The target is a protein of the DUF3977 family, and the binder is a nanobody (VHH). The site is a group of strands and their neighbouring loops, where exposed hydrophobic side chains lie among charged ones. All structures and changes in binding described here are computational predictions, not experimental observations.

Target sequence: MKKIYAEIGFGNDTFLSTEIEEDDNEYRMAKFMIPKKIKGIYFRFWIFKRVVILSSEKGLVFQRKDRNKLKILFGIQGTNDINN

Starting nanobody: EVQLVESGGGLVKPGGSLRLSCAASGFTFSNYIMAWFRQAPGKEREFVSAIWTDGITAYARSVKGRFTISRDNAKNSLYLQMNSLRAEDTAVYYCAAADASAQFVFRSDMKYWGQGTLVTVSS

Residues are numbered sequentially along each chain, without an antibody numbering scheme. At the start, the nanobody's CDR3 loop covers target Ile4, Ile20, Glu22 and Met33, while CDR2 meets target Tyr27, Met29 and Lys31. Each round mutates the best design so far, called the incumbent, and is compared with it.

Q: Round 1 pairs A58L in CDR2 with R107Y in CDR3. How does it fare?

A: It ranks lower, and the starting design remains the incumbent. Binder Ala58 rests against target Tyr27, while binder Arg107 forms a backbone hydrogen bond to target Glu22 and a salt bridge with Asp23. Tyrosine cannot form that bridge, and leucine needs more room than alanine. Either could matter, but the variant cannot be placed reliably on the target.

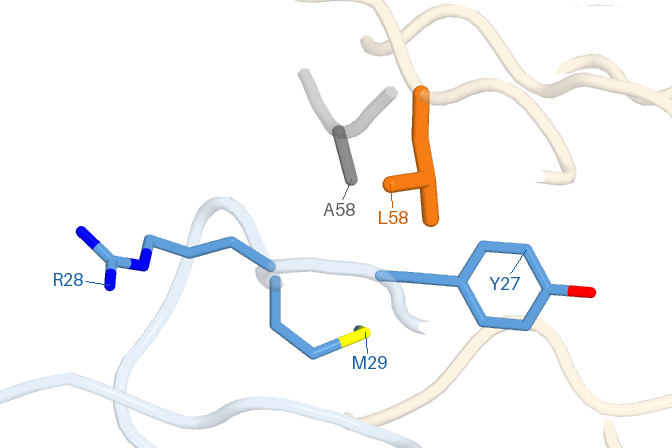
A58L near target Tyr27, Arg28 and Met29, with the old side chain gray, the new one orange and target residues blue. In every panel, a dashed line is a polar contact in that particular model; the text counts only contacts that most of the models share.

Q: What does F106N, in CDR3, do in round 2?

A: The variant is expected to be a weaker binder and is dropped. Binder Phe106 lies against target Lys2, Ile4, Ile20 and Glu22. No dependable structure emerges with asparagine, but a small polar amide is probably a poor substitute for a ring covering two isoleucines.

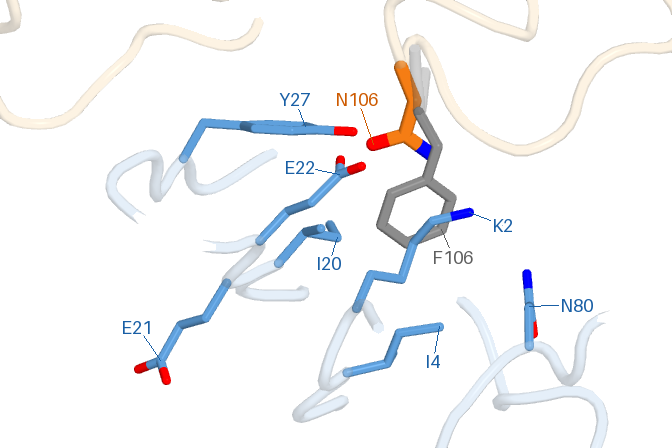
F106N amid target Lys2, Ile4, Ile20 and Glu22.

Q: Round 3 combines Y59F in CDR2 with V105P in CDR3. What follows?

A: The pair ranks higher and becomes the incumbent. Binder position 59 only grazes the target with either ring. Binder Val105 contacts target Tyr27 and makes a backbone hydrogen bond to it; proline gives up the bond but touches both Tyr27 and Ile20. Its rigid ring may also steady the loop. Elsewhere, binder Ser101 and Gln103 gain hydrogen bonds to target Lys36 and Asn80, respectively, and binder Phe104 reaches target Thr18.

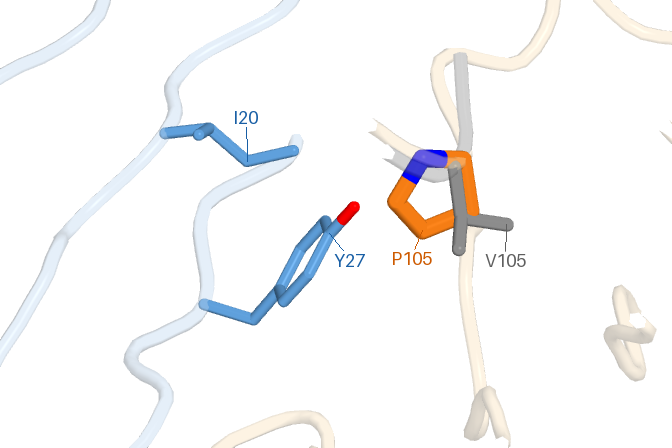
V105P beside target Ile20 and Tyr27.

Q: How do D54R in CDR2 and S108L in CDR3 perform in round 4?

A: They are strongly disfavored by the calculation and discarded. In the incumbent, Asp54 forms a salt bridge with target Lys31, and binder Ser108 hydrogen-bonds to target Lys2 and Glu22. Arginine would bring a positive charge toward a lysine, and leucine has no hydroxyl. Both are plausible costs, though there is no trustworthy pose to confirm either.

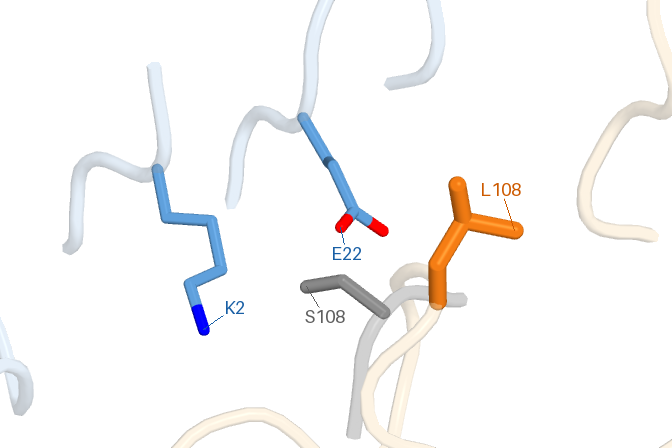
S108L near target Lys2 and Glu22, with the variant laid onto the earlier design's pose.

Q: What happens with R107N alone in round 5?

A: The design ranks lower, so arginine stays. Its links to target Glu22 and Asp23 disappear, and asparagine finds no lasting partner. The nanobody also shifts, gaining some contacts but losing others, including the salt bridge from its framework Lys64 to target Asp13. A positive side chain appears to suit this acidic stretch.

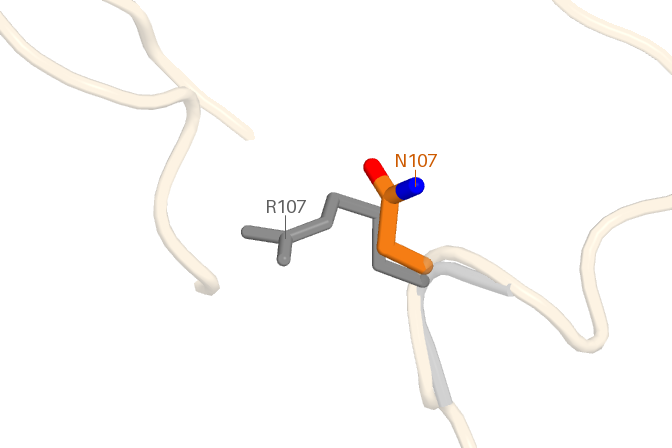
R107N, with the old binder laid onto the new pose.

Q: Round 6 restores a tyrosine with F59Y. Does it matter?

A: The ranking is about the same, and the incumbent keeps Phe59. Either ring merely brushes target Tyr27 and Arg28. Since undoing this mutation changes so little, V105P is the likely source of the gain in round 3.

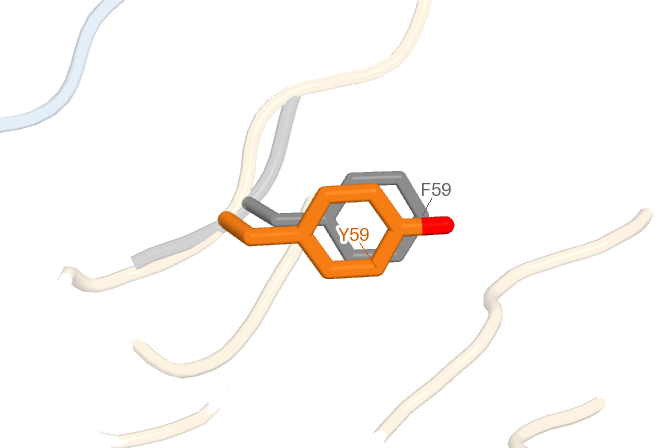
F59Y in close-up.

Q: In round 7, W52F in CDR2 accompanies R107N. What is the result?

A: The combination is computed to be highly unfavorable and is not kept. It shrinks the binder ring that rests on target Met29 and removes the salt bridge to target Asp23, and no convincing complex results. The drop exceeds that of R107N alone, suggesting that W52F adds a cost in this particular background.

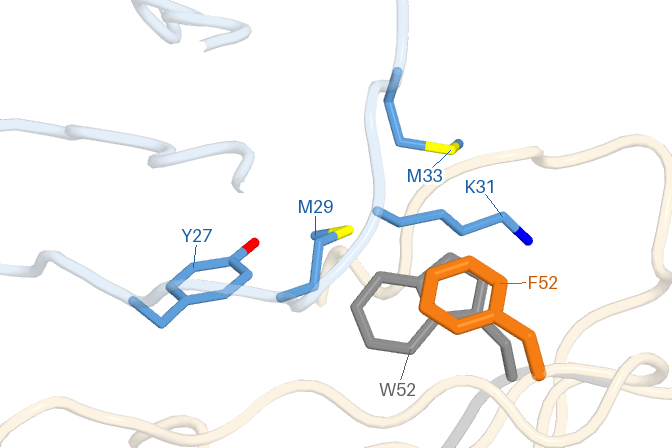
W52F near target Tyr27, Met29, Lys31 and Met33.

Q: Round 8 makes W52E and A58G in CDR2, plus S101G and F106L in CDR3. Where does it rank?

A: It ranks lower, leaving the incumbent in place. Binder Glu52 still touches target Met29 and pairs with Lys31, but binder Asp54 loses its own bridge to that lysine. Binder Gly58 only skims target Met29, where alanine now packs, and binder Gly101 lacks the backbone bond to target Lys36. Leucine at binder position 106 trades target Ile4 for Tyr27. These losses may add up, but none is isolated.

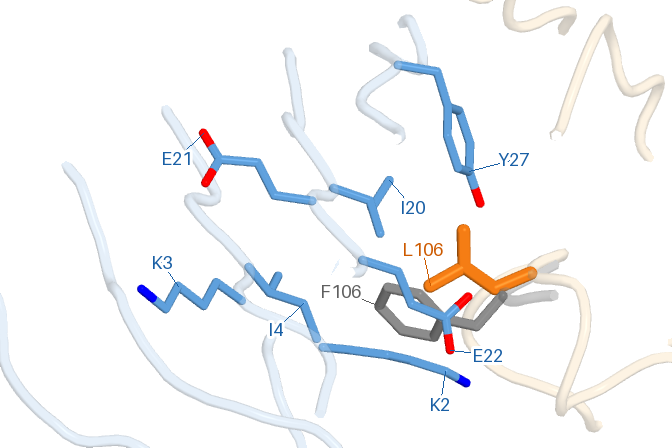
F106L among target Lys2, Ile4, Ile20, Glu22 and Tyr27.

Q: What about A58I with F106H in round 9?

A: This variant is expected to be a much weaker binder and is set aside. Its placement is uncertain, so only the old contacts offer clues. Branched isoleucine may crowd target Met29, and histidine is more polar than the phenylalanine that covers target Ile4 and Ile20.

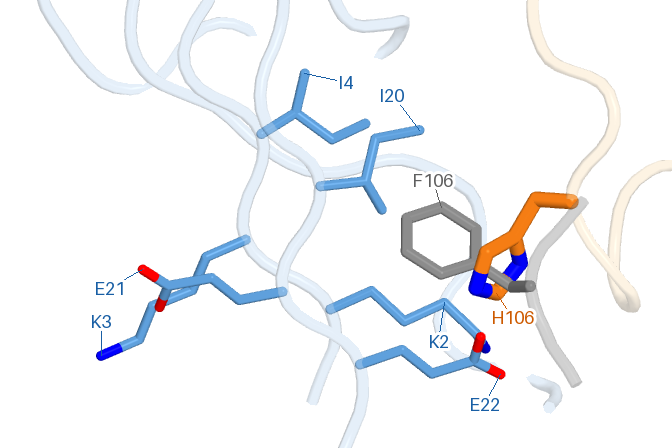
F106H near target Lys2, Ile4, Ile20 and Glu22.

Q: Round 10 tries T57S in CDR2. What changes?

A: The mutation is computed to be neutral and is not adopted. Binder Thr57 makes only glancing contact with target Met29, and serine has no consistent contact, so the missing methyl group seems to matter little here.

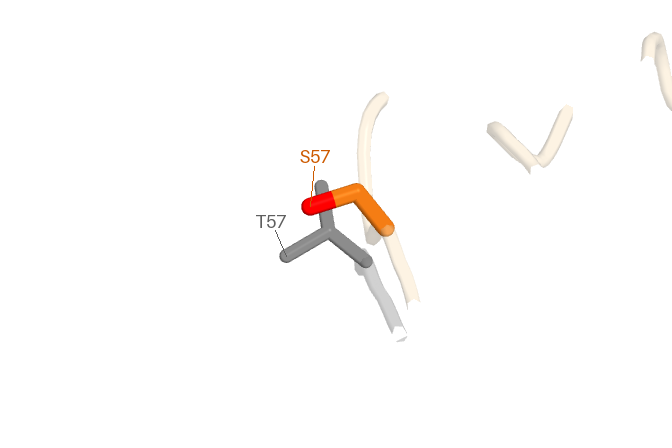
T57S in close-up.

Q: Round 11 brings together W52F, I56T, T57S and A58G, all in CDR2. How does the set do?

A: It is favored by the calculation, and all four mutations enter the incumbent. The pose shifts, and binder Phe52 touches target Met29, Lys31 and Met33, where tryptophan meets only Met29. Binder Thr56 and Gly58 sit more lightly on target Lys31 and Met29 than their predecessors do.

New backbone-to-backbone hydrogen bonds join binder Ser57, Phe59 and Arg61 to target Ala30, Arg28 and Glu26, respectively, while binder Ser101 and Gln103 lose their hydrogen bonds. The smaller side chains plausibly let the two backbones pair like neighbouring strands. Credit belongs to the set, since T57S alone is neutral and both W52F and A58G also occur in lower-ranking variants.

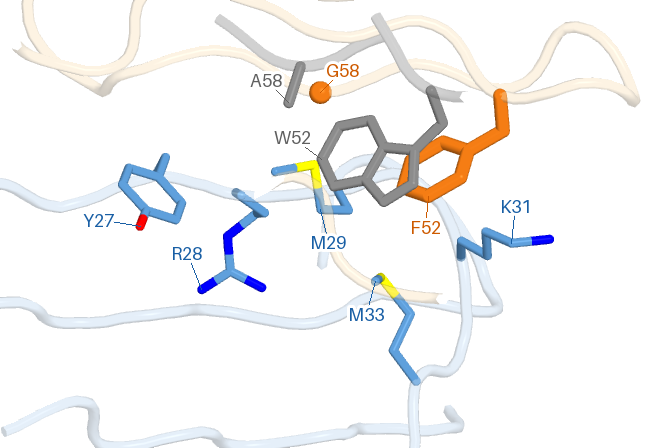
W52F and A58G beside target Tyr27, Arg28, Met29, Lys31 and Met33.

Q: Round 12 joins F59Y to F104Y, P105V and D109Y in CDR3. What is the outcome?

A: The variant ranks far lower and is rejected. In the incumbent, Phe104 nestles against target Ile4, Ile20, Met33 and Asn80. Binder Pro105 now rests on target Met29, and binder Asp109 has no stable partner. Adding a hydroxyl in a largely hydrophobic spot or loosening the loop could hurt, but without a reliable pose the cause stays open.

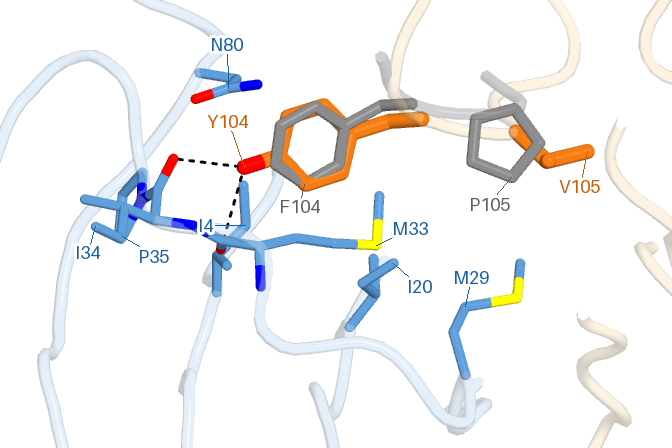
F104Y and P105V near target Ile4, Ile20, Met29, Met33 and Asn80.

Q: What do F52Y and P105F bring in round 13?

A: The calculation strongly disfavors them, and neither is kept. Both original residues contact target Met29, and both replacements are larger. Crowding there, or the loss of proline's rigidity, is a reasonable guess, although the prediction settles on no clear arrangement.

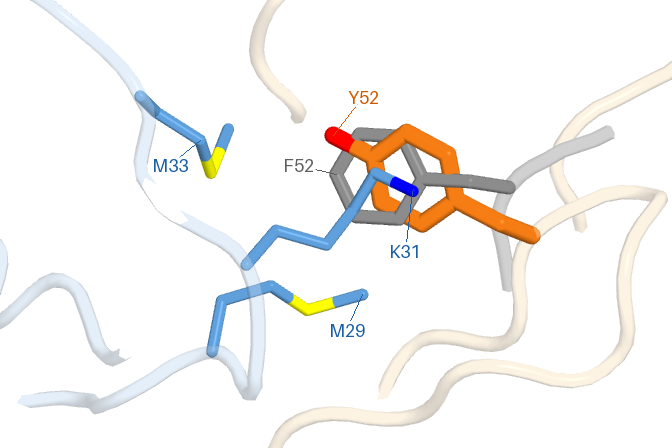
F52Y beside target Met29, Lys31 and Met33.

Q: Round 14 makes T56V, F59Y, F104Y and P105V. How does it compare?

A: It is expected to be a far weaker binder, so the incumbent stands. Binder Val56 fits more closely against target Ala30 and Lys31, and binder positions 59 and 105 keep their partners. Binder Tyr104 leaves target Ile20, touches Lys36 and hydrogen-bonds to the Ile34 backbone, while binder Phe52 loses target Met29 and Met33. The new bond apparently fails to repay the lost packing. The overlap with round 12 casts suspicion on F104Y and P105V without separating them.

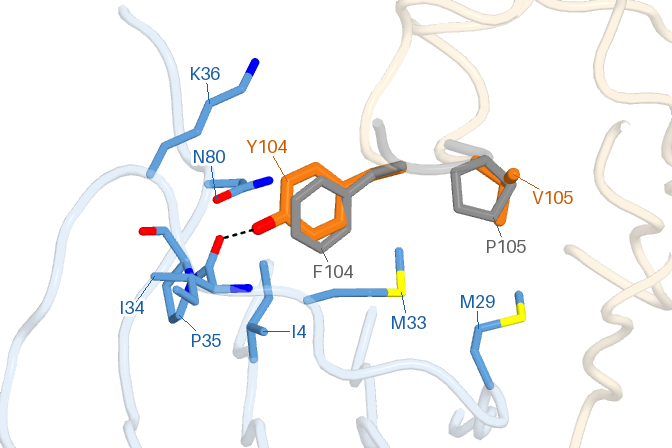
F104Y and P105V with target Ile4, Met29, Met33, Ile34 and Lys36.

Q: What does F59Y do alone in round 15, with the current CDR2?

A: It ranks about level, and binder Phe59 stays. The hydrogen bond to target Arg28 runs between backbones and survives with either ring. This mutation alone is therefore unlikely to explain rounds 12 and 14.

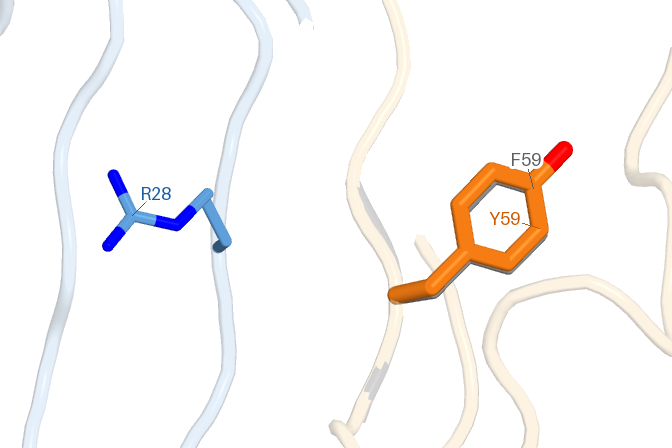
F59Y beside target Arg28.

Q: And F59Y together with S101K in CDR3, in round 16?

A: Predicted binding is essentially unchanged, and the incumbent is retained. The backbone bond to target Arg28 persists, and neither serine nor lysine at binder position 101 engages the target steadily. Binder Phe104 loses contact with target Ile20 at no evident cost.

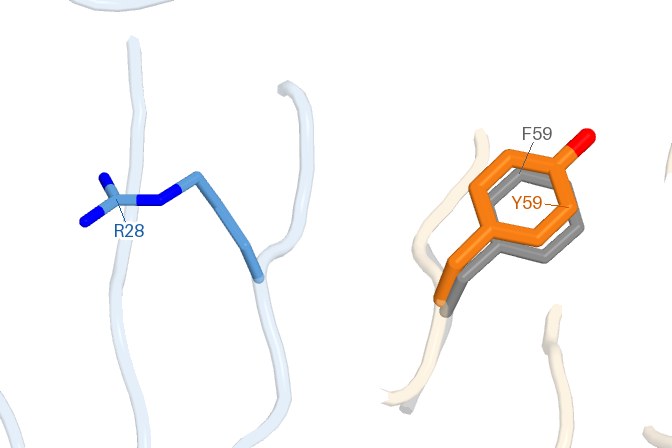
F59Y next to target Arg28.

Q: Round 17 introduces S108E in CDR3. What is its effect?

A: It is computed to be favorable and joins the incumbent. Binder Ser108 has no persistent contact in the current pose, whereas the longer, negative glutamate forms a salt bridge with target Lys2. That attraction seems to outweigh both the nearby like charge of target Glu22 and the lost contact between binder Phe104 and target Ile20.

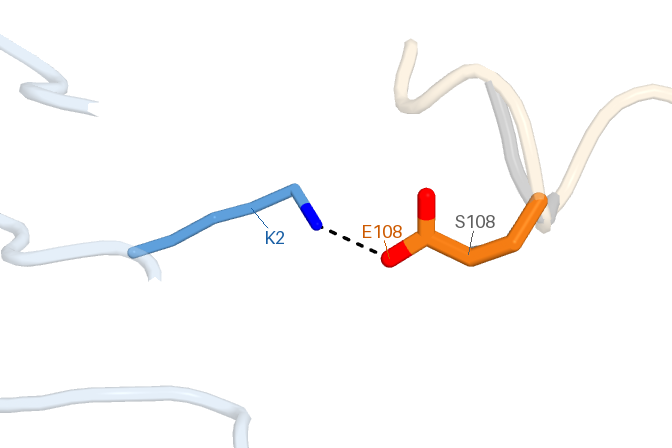
S108E beside target Lys2.

The best design overall comes from round 17 and carries W52F, I56T, T57S, A58G, Y59F, V105P and S108E. It ranks far higher than the start, and its interface is predicted with moderate confidence.

Final nanobody: EVQLVESGGGLVKPGGSLRLSCAASGFTFSNYIMAWFRQAPGKEREFVSAIFTDGTSGFARSVKGRFTISRDNAKNSLYLQMNSLRAEDTAVYYCAAADASAQFPFREDMKYWGQGTLVTVSS

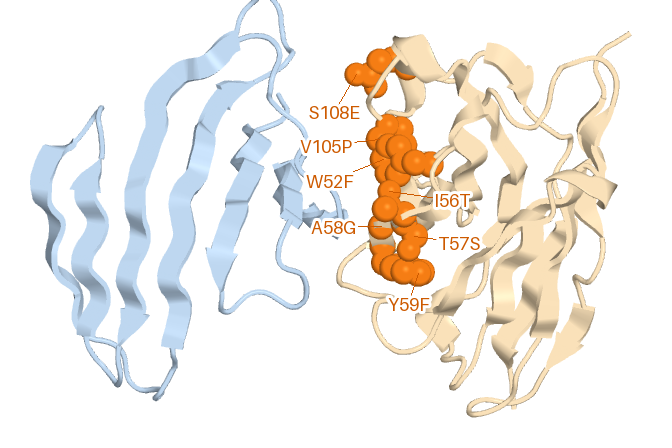
The whole final complex, with the target pale blue, the binder pale orange and side chains that differ from the start as orange spheres.

Against this target, the predictions favor a binder that pairs its backbone with the stretch from target Glu26 to Ala30, through binder positions 57, 59 and 61. That arrangement comes with small side chains at binder positions 56 to 58 and with Phe52 lying across target Met29, Lys31 and Met33. Binder position 59 accepts phenylalanine or tyrosine. In CDR3, the favored run is Phe104, Pro105 and Phe106, two nonpolar rings around a rigid residue, together covering target Ile4, Ile20, Met29 and Met33. Framework Phe47 adds contact with target Tyr27 and Met29.

Around this core, the favored design matches charges: binder Asp54 and Glu108 face target Lys31 and Lys2, and binder Arg61 and Lys64 face target Glu26 and Asp13. Binder Arg107 is preferred wherever it is tested, though it is not among the final contacts. The predictions argue against a small polar residue at binder position 106. Less certainly, because these changes come only in combinations, they also disfavor bulk at 58, a positive charge at 54, tyrosine at 52 or 104, and giving up the proline at 105.